Sequence Variants of an 81-Residue Minibinder Against a Lactobacillales Mobile Element Protein

The target was a mobile element protein from Lactobacillales; the sequence used here may be one domain of it.

Target sequence: MFPNAKIIIDPFHIVQALNRELNRTRVRVMNKHRYKDPKLYRKLKHYWKLILKNPNELQNYKYNRYKLFESFITSKGIVDYILENNPSLKNDYVVVHSLRECIQDRNYIEFKETIEAATQLNLSPGLKRVLKTLITYLPYIQNTCEHPTRTNGPIEGINNKIKVLKRNAYGFRNYYHFRNRIILITKMFGPKQKGIKQQLVA

Starting design: MIIIIELEDGEYIILDLPDNLGDDRFLRLLEAIERAIEEASENGESFEELEEKLESLAARIQAKPDDEDELEDEDEDDDDD

Predicted starting complex, target first:
Amino acid sequence: MFPNAKIIIDPFHIVQALNRELNRTRVRVMNKHRYKDPKLYRKLKHYWKLILKNPNELQNYKYNRYKLFESFITSKGIVDYILENNPSLKNDYVVVHSLRECIQDRNYIEFKETIEAATQLNLSPGLKRVLKTLITYLPYIQNTCEHPTRTNGPIEGINNKIKVLKRNAYGFRNYYHFRNRIILITKMFGPKQKGIKQQLVA
Amino acid sequence: MIIIIELEDGEYIILDLPDNLGDDRFLRLLEAIERAIEEASENGESFEELEEKLESLAARIQAKPDDEDELEDEDEDDDDD
């Protein structure tokens, strides 16, 4: 009998879906400018990586010359310029990055509240569909966010599964990816020491 | 993509799934996993019996992955002068 079974999902699927929809909105907005505002079109095309980048990694104090900008600007300045000129993209940007931050911080309560608040916003149709799906996943997302990070039990079972994968020729290529995803989901290899954050990457 | 089923006392079942599994198939898989756990509990199945069931579910999904459209227009060939 398994009365305490918990299904713990890899948030990679969720982060990938959020990033996909933000990028689809960028492309849609970009294509609206193709003939009417070619300079904005090129900025949206060129700087797609900054739009998907974690906002906490954008800097706002070191000015550099960036392609397609005549004045010195920061990486945050580039993103702010793009979003201010495209309000529909801005709404998707804020929601996607807020949800990604909640997952990274394992803050289930804020994740749920952000989804609920986002239903009141004017979002792209694709992102709305993803949010509807995320509501059905909430119990599993809760398990992921609230999974204890300090138990060693999962690592022993995982090590046995990793040994089986190493025996299969097709499994060796996935060993490092498999191990690293488990570490990120559960933080099982975290040292007793403090300080090293692991990023969730889609 | 990984799903971990935490049972009891350090017992884990780990499923490796395609990264491109569509949302509907993923949700149906989650429901099938819940159903299999309930049936195993009702029937007094062992950990190994449940593990085989769940790994069989995952293996069937690996054999027929759900091909999603890639992100469109990732054009990197912008030649602005």
């Amino acid at each position: 009998m398994f009365p305490n079974a918990k299904i713990i999902i890899d948030p990679f699927h969720i982060v990938q879906a959020l990033n996909r929809e933000l990028n689809r909105t960028r492309v849609r907005v970009m294509n609206k400018h193709r003939y009417k505002d070619p300079k904005l079109y090129r900025k949206l095309k060129h700087y797609w990586k900054l739009i998907l980048k974690n906002p906490n990694e954008l800097q706002n104090y070191k000015y550099n010359r960036y392609k397609l900008f005549e004045s010195f600007i920061t990486s945050k300045g580039i993103v702010d310029y793009i979003l201010e000129n495209n309000p529909s993209l801005k709404n998707d940007y804020v929601v996607v990055h807020s949800l990604r931050e909640c997952i990274q911080d394992r803050n289930y309560i804020e994740f749920k509240e952000t989804i609920e608040a986002a239903t009141q916003l004017n979002l792209s149709p694709g992102l709305k569909r993803v949010l509807k799906t995320l509501i059905t996943y909430l119990p599993y997302i809760q398990n992921t966010c609230e999974h204890p990070t300090r138990t060693n039990g999962p690592i022993e079972g995982i090590n046995n599964k990793i040994k089986v994968l190493k025996r299969n020729a097709y499994g060796f290529r996935n060993y490092y990816h498999f191990r690293n995803r488990i570490i990120l989901i559960t933080k099982m290899f975290g040292p007793k020491q403090k300080g090293i954050k692991q990023q969730l990457v889609a | 993509m990984i799903i971990i089923i935490e049972l009891e006392d350090g017992e884990y079942i780990i499923l490796d799934l395609p990264d491109n599994l569509g949302d509907d198939r993923f949700l149906r898989l989650l429901e099938a996993i819940e159903r299999a756990i309930e049936e195993a509990s009702e029937n007094g199945e062992s950990f190994e019996e449940l593990e085989e069931k769940l790994e069989s579910l995952a293996a069937r999904i690996q054999a027929k992955p759900d091909d999603e459209d890639e992100l469109e227009d990732e054009d990197e060939d912008d030649d602005d002068d």

Everything described here, from the poses to the changes in binding, was computed; none of these proteins was made or tested.

In its modelled pose, the starting design laid a β-strand and a long helix against the first part of the target. Strand 1 of the binder paired with the target through backbone hydrogen bonds: Ile2 with Asp10, Ile4 with Ile8 and Glu6 with Lys6. Helix 1 of the binder ran over a largely hydrophobic surface, where Phe26, Leu27, Leu30, Ile33 and Glu34 met target residues Ile7, Ile9, His13, Tyr137 and Tyr140. Towards the end of that helix, Ile37, Ala40 and Ser41 approached the target's first residues, Met1 to Ala5, and Leu50 of helix 2 also touched Phe2. The acidic C-terminal part of the binder lay near basic target residues, among them Arg20 and Lys45. Each variant below was built on the running best, which at the outset was this design.

1. The first variant carried arginine in place of Ile33, in the middle of helix 1. Predicted affinity decreased sharply, and the running best was unchanged. Ile33 had rested against the target's Ile7, a contact between two hydrophobic side chains. The model gave no reliable placement for Arg33, so its new contacts cannot be read. A likely reason for the loss is that a charged side chain suited this greasy spot poorly.

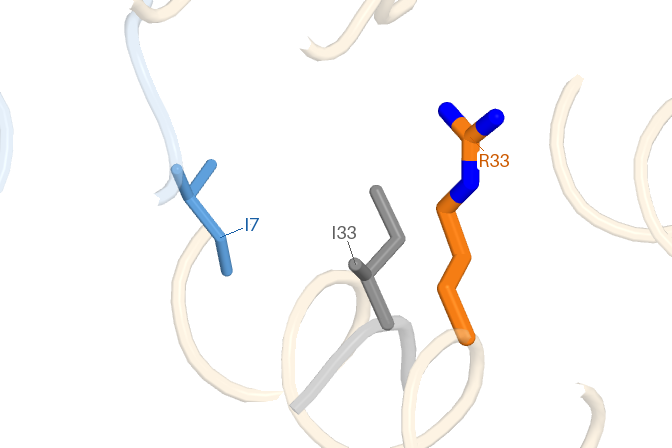
Close-up of arginine in place of Ile33, laid onto the earlier design's pose, with the old side chain in gray, the new one in orange and the target's Ile7 in blue. In every panel, a dashed line is a polar contact in that particular model; some don't hold up in repeat predictions, and the text doesn't count them.

2. The next variant combined leucine in place of Ile3 on strand 1, tryptophan in place of Ser41 near the end of helix 1, and histidine in place of Asp73 on helix 3. It was expected to be a weaker binder, and none of the three replacements was kept. Leu3 gained a contact with the target's Ile9, and Trp41 covered Met1, Phe2 and Pro3. However, Trp41 gave up the hydrogen bond from the Ser41 side chain to the backbone of Phe2, and His73 lost the contact Asp73 had made with Val27. The pose also moved, costing backbone hydrogen bonds from Ile2 and Asp23. The lost hydrogen bonds may have outweighed the added hydrophobic contact, though the replacements were not separated.

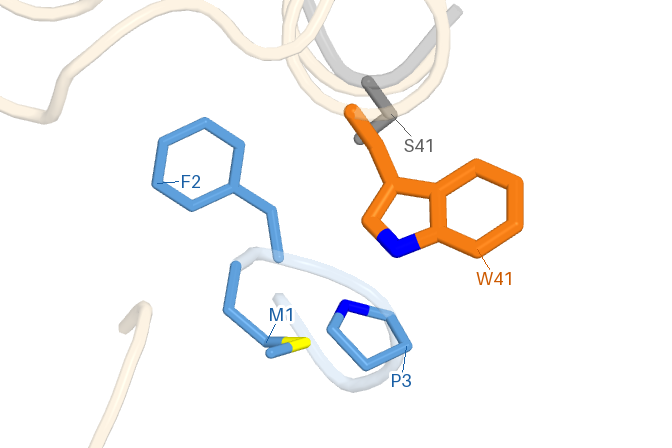
Close-up of tryptophan in place of Ser41, with the target's Met1, Phe2 and Pro3.

3. Methionine in place of Phe26, on the target-facing side of helix 1, left computed binding essentially level, so the running best stayed as it was. Phe26 had touched Ile9, His13 and Tyr137 of the target; Met26 held on to Ile9 and Tyr137 but not His13. Elsewhere, Asp16 gained a hydrogen bond to Tyr170 while Leu27 lost its contact with Tyr137. Both side chains are large and hydrophobic, which probably explains why the exchange was tolerated.

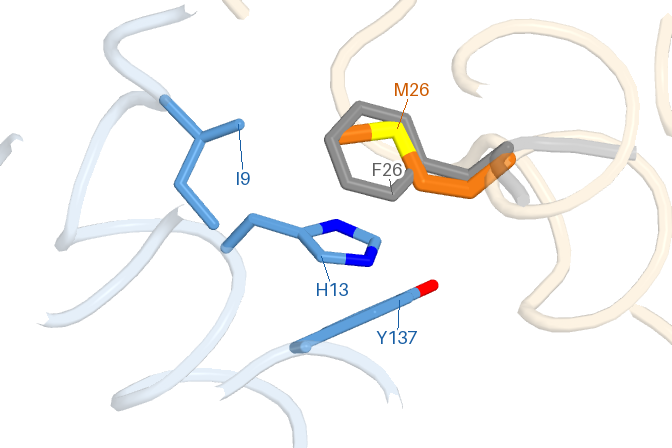
Close-up of methionine in place of Phe26, with the target's Ile9, His13 and Tyr137.

4. This variant placed glutamine in place of Leu50 on helix 2, asparagine in place of Asp69 on helix 3, and threonine in place of Glu76 in the C-terminal loop. The result was a large predicted loss, and the running best did not change. Before the change, Leu50 had packed against the target's Phe2, Asp69 had only grazed Arg24, and Glu76 had made no lasting contact. The new pose was too uncertain to interpret. Exchanging a hydrophobic side chain for a polar one beside Phe2 is a plausible contributor, but the three replacements cannot be told apart.

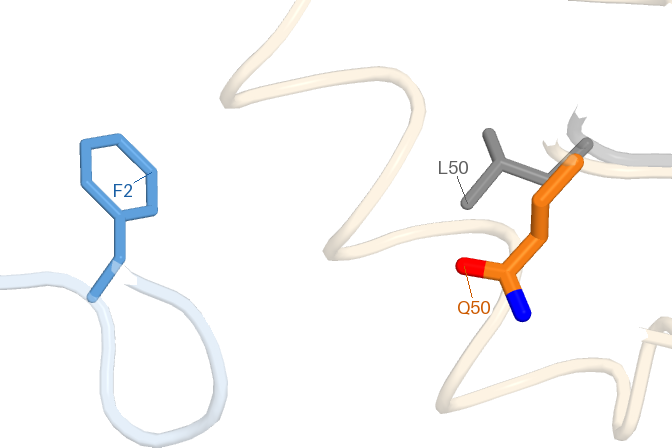
Close-up of glutamine in place of Leu50, with the target's Phe2.

5. Methionine in place of Asp23, near the start of helix 1, was computed to be favorable, and the variant became the running best. Asp23 had made a hydrogen bond to His13, touched Thr133 and used its backbone to hydrogen-bond with Tyr137. Met23 kept the backbone bond and spread over His13, Ala17, Val130, Thr133, Leu134 and Tyr137. The hydrogen bond to His13 disappeared, as did one from the backbone of Ile2 to Asp10, while Leu27 gained a contact with Thr136 and a backbone hydrogen bond to Tyr137. The improvement probably reflects a hydrophobic side chain suiting this mostly nonpolar pocket better than a charged one.

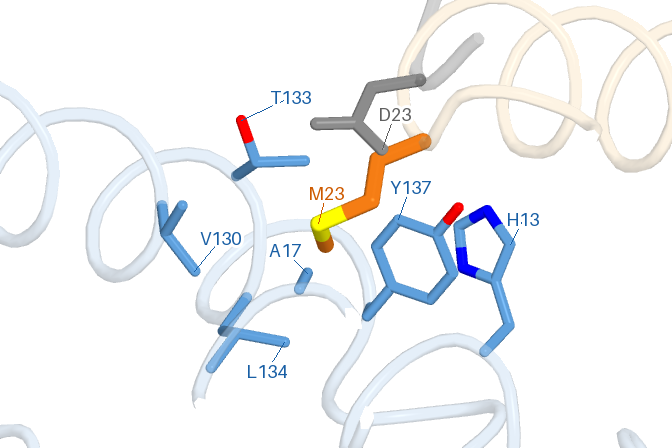
Close-up of methionine in place of Asp23, with the target's His13, Ala17, Val130, Thr133, Leu134 and Tyr137.

6. With Met23 now in place, a variant combined isoleucine in place of Leu30 and isoleucine in place of Ser41, both on helix 1, with alanine in place of Leu50 on helix 2. Computed binding went down by a wide margin, and all three were dropped. In the running best, Leu30 lay against Ile9, Tyr137 and Tyr140, while the Ser41 side chain hydrogen-bonded to the backbone of Phe2 and Leu50 packed on that same residue. No trustworthy pose emerged for the variant. Isoleucine cannot make the side-chain hydrogen bond that Ser41 made, which may be part of the loss, but the shares of the three remain unknown.

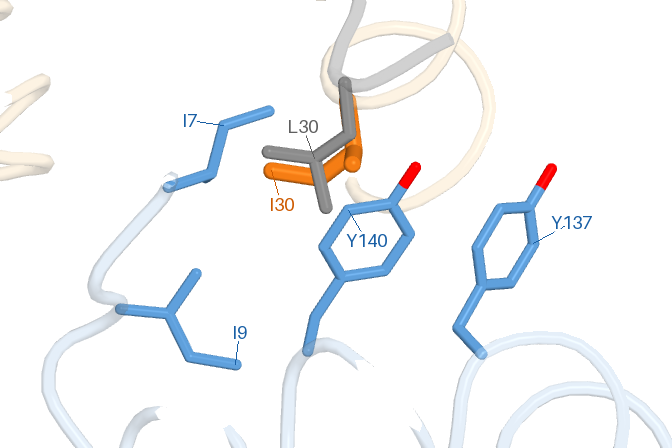
Close-up of isoleucine in place of Leu30, with the target's Ile7, Ile9, Tyr137 and Tyr140.

7. Aspartate in place of Glu8, at the end of strand 1, made next to no difference to predicted affinity, and the running best was retained. Glu8 had touched the target's Pro3 and Asn4 and hydrogen-bonded to Asn4. Asp8 preserved the hydrogen bond and the contact with Asn4 but lost Pro3, and Leu27 lost its contact with Thr136. The two residues carry the same acidic group, which likely accounts for the similar result.

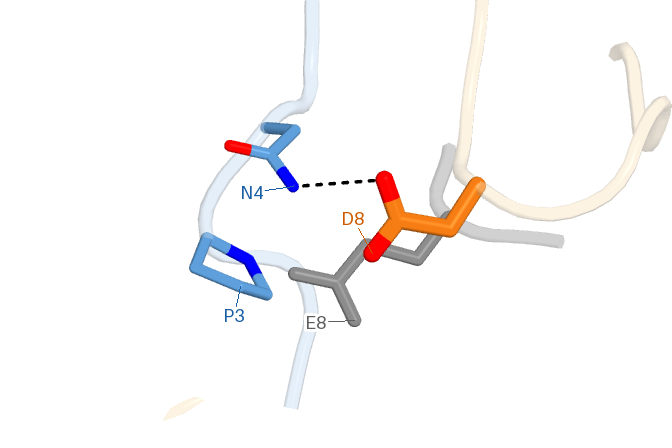
Close-up of aspartate in place of Glu8, with the target's Pro3 and Asn4.

8. Arginine in place of Glu31, on helix 1, was also predicted to be neutral, and it was not carried forward. Glu31 had come only lightly near the target's Tyr140; Arg31 came just as lightly near Thr136 and Tyr140. Met23 lost its contact with Val130. Even a reversal of charge apparently mattered little where the side chain had so slight a role.

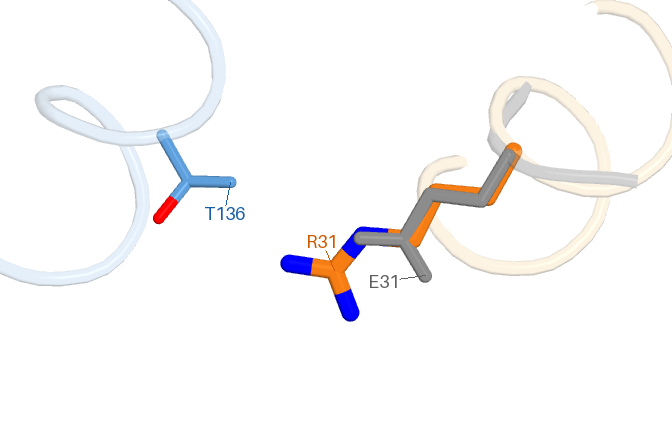
Close-up of arginine in place of Glu31, with the target's Thr136.

9. Tryptophan in place of Ile37, in the later part of helix 1, was computed to be unfavorable, so isoleucine stayed. Ile37 had packed on the target's Ala5 and Ile7. Trp37 kept Ala5, added Phe2 and formed a side-chain hydrogen bond to the backbone of Phe2, but no longer met Ile7. On contacts alone this looks like a fair trade. The much larger side chain may simply have fitted this place less well.

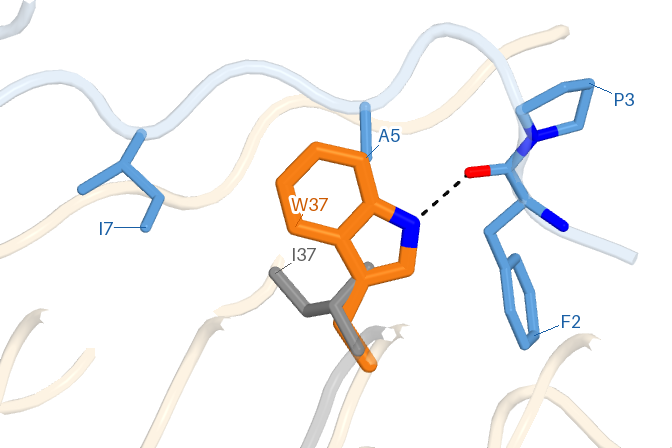
Close-up of tryptophan in place of Ile37, with the target's Phe2, Pro3, Ala5 and Ile7.

10. Here alanine in place of Leu7 on strand 1 was joined by leucine in place of Glu72 on helix 3 and asparagine in place of Asp78 in the C-terminal loop. The variant was expected to be a weaker binder than the running best and was set aside. Leu7 had packed on Phe2 and Ala5; the smaller Ala7 reached only Phe2. Glu72 had formed a salt bridge with Arg20, whereas Leu72 made no lasting contact, and position 78 was idle before and after. Glu8 also lost its hydrogen bond to Asn4. Removing the negative charge opposite Arg20 may have contributed, without being separable from the change at position 7.

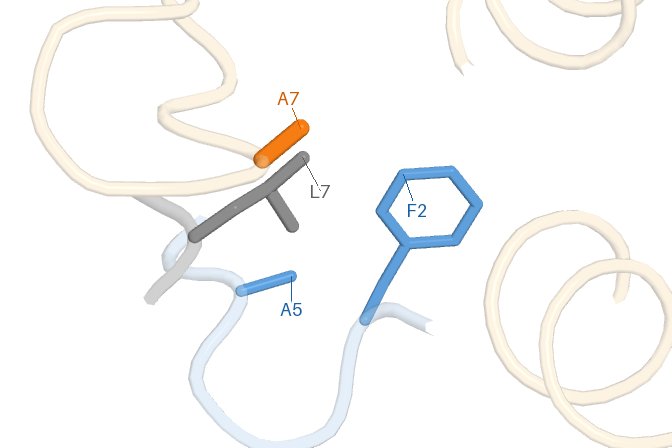
Close-up of alanine in place of Leu7, with the target's Phe2 and Ala5.

11. Glutamine in place of Ile5 on strand 1, phenylalanine in place of Ile37 on helix 1 and glutamine in place of Asp81 at the C-terminus were combined next. Predicted affinity dropped steeply, leaving the running best untouched. Ile5 had only skimmed Lys6 and Ile7 of the target, Ile37 had packed on Ala5 and Ile7, and Asp81 had been loosely near His46 and Lys67. The variant's pose could not be relied on. Bulk at position 37 may have played a part, since tryptophan alone was unfavorable there too, but this combination does not show it.

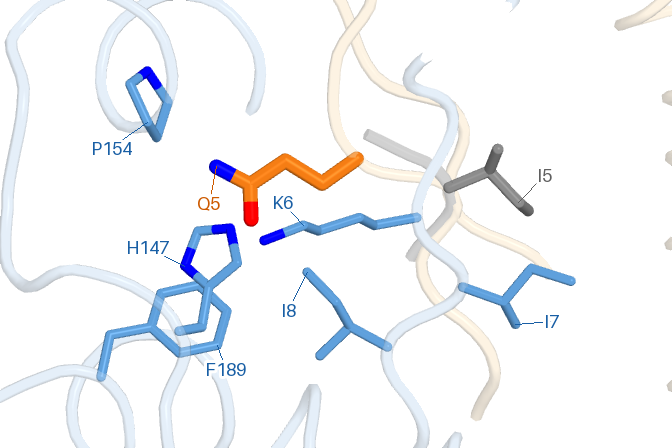
Close-up of glutamine in place of Ile5, laid onto the earlier design's pose, with the target's Lys6, Ile7, Ile8, His147, Pro154 and Phe189.

12. This variant brought together arginine in place of Ile2 and aspartate in place of Glu8, both on strand 1, and methionine in place of Phe26 on helix 1. It was expected to be a stronger binder, and with all three replacements added to Met23 it became the running best. Arg2 kept the backbone pairing with Asp10 but lost the side-chain contacts Ile2 had made with Arg181 and Ile182. Asp8 retained its hydrogen bond to Asn4, and Met26 touched the same three residues as Phe26: Ile9, His13 and Tyr137. The pose shifted, and Glu74 gained a contact with Met30. The contacts do not explain the gain. Asp8 and Met26 had each been neutral alone, Met26 before Met23 was present, while Arg2 had not been tried by itself, so the credit stays shared.

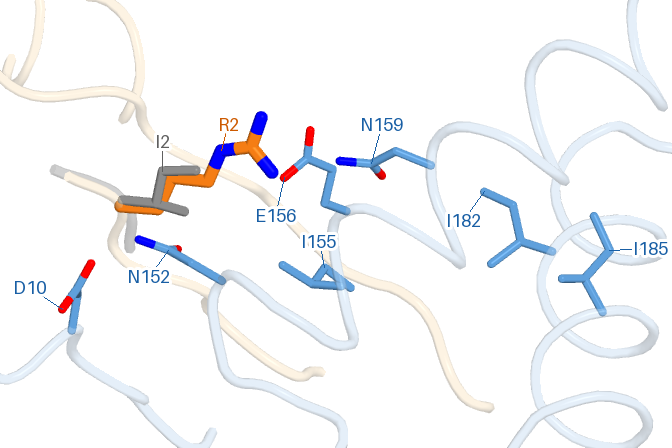
Close-up of arginine in place of Ile2, with the target's Asp10, Asn152, Ile155, Glu156, Asn159, Ile182 and Ile185.

13. Tyrosine in place of Met1, histidine in place of Asp8 and tryptophan in place of Asp9, all in or beside strand 1, made up the following variant. There was a severe predicted loss, and the running best held. Tyr1 kept Asp10 and His13 and added Phe12, and Trp9 found Phe2 where Asp9 had touched nothing. His8 still met Pro3 but lost the hydrogen bond to Asn4. The pose moved, and contacts from Leu7 to Ala5, Leu71 to Arg24 and Glu74 to Met30 went missing. Losing the acidic group at position 8 may have hurt, though the contacts hardly account for so large a drop.

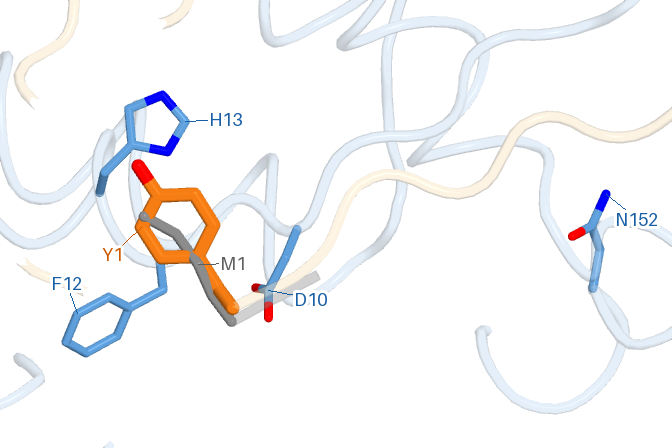
Close-up of tyrosine in place of Met1, with the target's Asp10, Phe12, His13 and Asn152.

14. Tryptophan in place of Tyr12 on strand 2, lysine in place of Glu48 on helix 2 and serine in place of Glu76 in the C-terminal loop came next. Computed binding barely moved, and none was adopted. All three original residues had been without lasting target contacts. Trp12 settled on Arg150, Ser76 came faintly near Lys45 and His46, and Lys48 stayed clear of the target. Asp75 of the binder also gained a salt bridge with the target's Lys49. Why these additions brought no predicted benefit is not evident from the contacts.

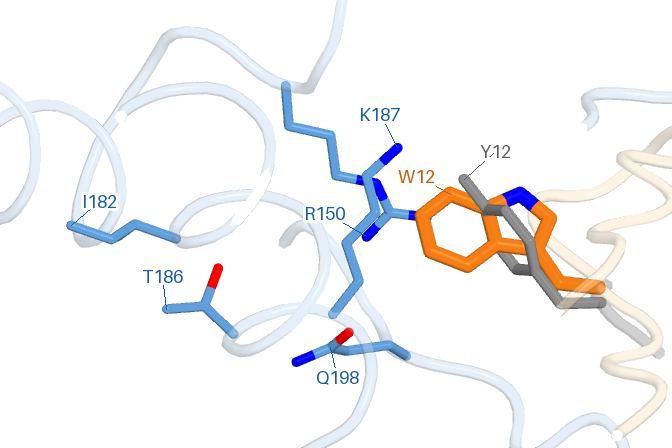
Close-up of tryptophan in place of Tyr12, with the target's Arg150, Ile182, Thr186, Lys187 and Gln198.

15. Tryptophan in place of Ala40, on helix 1, produced a predicted loss, and alanine was kept. Ala40 had sat against the target's Phe2; Trp40 made no lasting contact at all. As the pose shifted, Leu7 and Leu50 also came away from Phe2, and Ser41 lost its hydrogen bond to that residue's backbone. Asp8 gained a backbone pairing with Asn4, and Tyr12 a contact with Ile158. The large side chain was probably too bulky for a place that had held a small one.

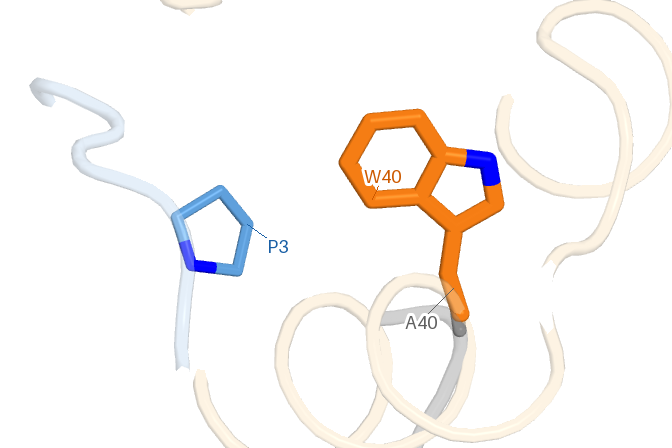
Close-up of tryptophan in place of Ala40, with the old binder laid onto the new pose and the target's Pro3 shown.

16. Leucine in place of Gly10, serine in place of Gly22 and valine in place of Glu76, all in loops, were tested together. Predicted affinity was about the same, and the running best remained. Positions 10 and 76 had no lasting contacts before or after, and position 22 stayed only marginally near His13. The pose shifted somewhat: Asp78 gained a contact with Lys45, while Leu71 lost Arg24 and Glu74 lost Met30. With so little contact at the replaced positions, a flat result is unsurprising.

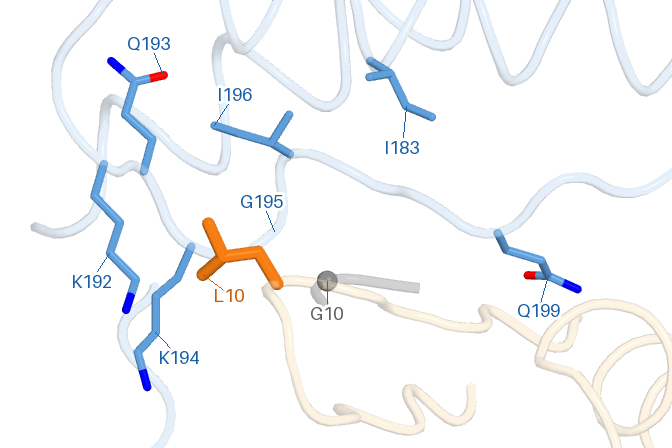
Close-up of leucine in place of Gly10, with the target's Ile183, Lys192, Gln193, Lys194, Gly195, Ile196 and Gln199.

17. Proline in place of Ala40 on helix 1 was combined with alanine in place of Glu68, in the loop before helix 3, and glycine in place of Leu71 on helix 3. The variant was computed to be strongly unfavorable and was not kept. Ala40 lost Phe2, and Pro40 only brushed Met1. Glu68 had formed a salt bridge with Arg20 and Leu71 had packed on Arg24; neither Ala68 nor Gly71 made a lasting contact. Ile37 and Glu39 gained backbone pairings with Phe2 and Met1, but Ser41 lost its hydrogen bond to the backbone of Phe2. Loss of the charge pairing with Arg20 is one probable factor among three inseparable replacements.

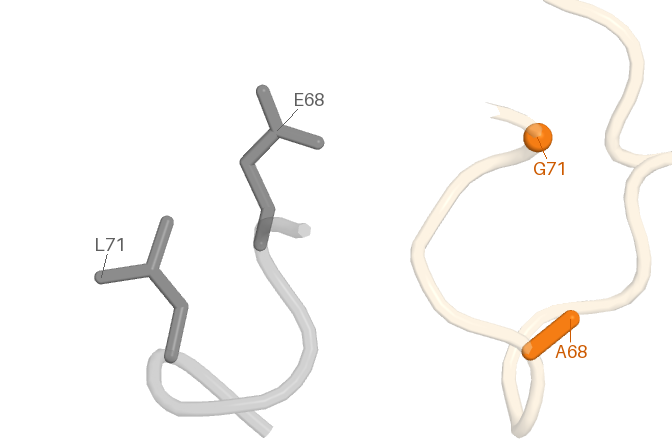
Close-up of glycine in place of Leu71 and alanine in place of Glu68, with the old binder laid onto the new pose and no target residue close enough to be drawn.

The best design overall was therefore the one reached in variant 12: the starting design with Arg2, Asp8, Met23 and Met26. It was predicted to bind more strongly than the starting design, and its modelled interface was confident.

Final design: MRIIIELDDGEYIILDLPDNLGMDRMLRLLEAIERAIEEASENGESFEELEEKLESLAARIQAKPDDEDELEDEDEDDDDD

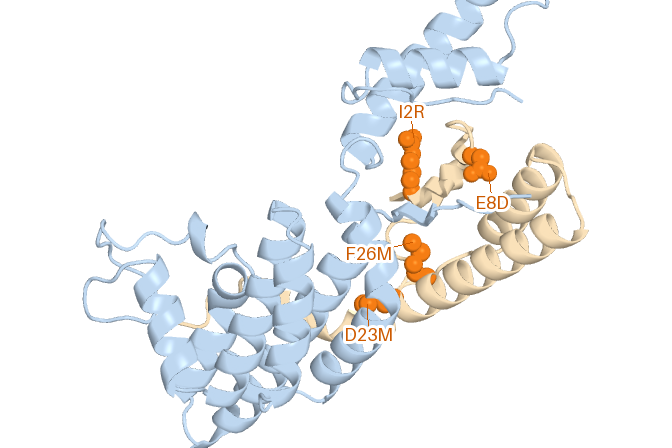
The whole final complex, with the target in pale blue, the binder in pale orange and the side chains that differ from the start as orange spheres.

What this target wants from a binder, as far as the predictions show, is a hydrophobic helix face set beside a paired strand. The clearest evidence was at position 23, where methionine alone outperformed aspartate over Ala17, Val130, Leu134 and Tyr137. Position 26 accepted either phenylalanine or methionine against Ile9 and Tyr137. Position 33 favored isoleucine beside Ile7 and strongly disfavored arginine. Leucine at position 30 fits the same pattern, though its replacement was tested only in company.

Around the target's Phe2, the predictions favored moderate or small side chains: isoleucine rather than tryptophan at position 37, and alanine rather than tryptophan at position 40. Leucine at positions 7 and 50, and serine at position 41 with its hydrogen bond to the backbone of Phe2, also look worth keeping, but with less certainty, because every replacement there came with others. At position 8, glutamate and aspartate were equivalent, both able to hydrogen-bond with Asn4; histidine appeared only in a losing combination.

Near the basic residues Arg20 and Arg24, the safer course is to keep the acidic residues at positions 68 and 72 and leucine at position 71, again on evidence from combined changes. Arginine at position 2 belonged to the best design, but its own effect is unresolved. Position 31 tolerated a change of charge, and the tested changes at positions 10, 12, 22 and 48 brought no predicted gain. Above all, the predictions advise against putting charge into the Ile7 contact or large aromatic rings at positions 37 and 40, and against judging a change by new contacts alone, since several variants gained contacts without any predicted benefit.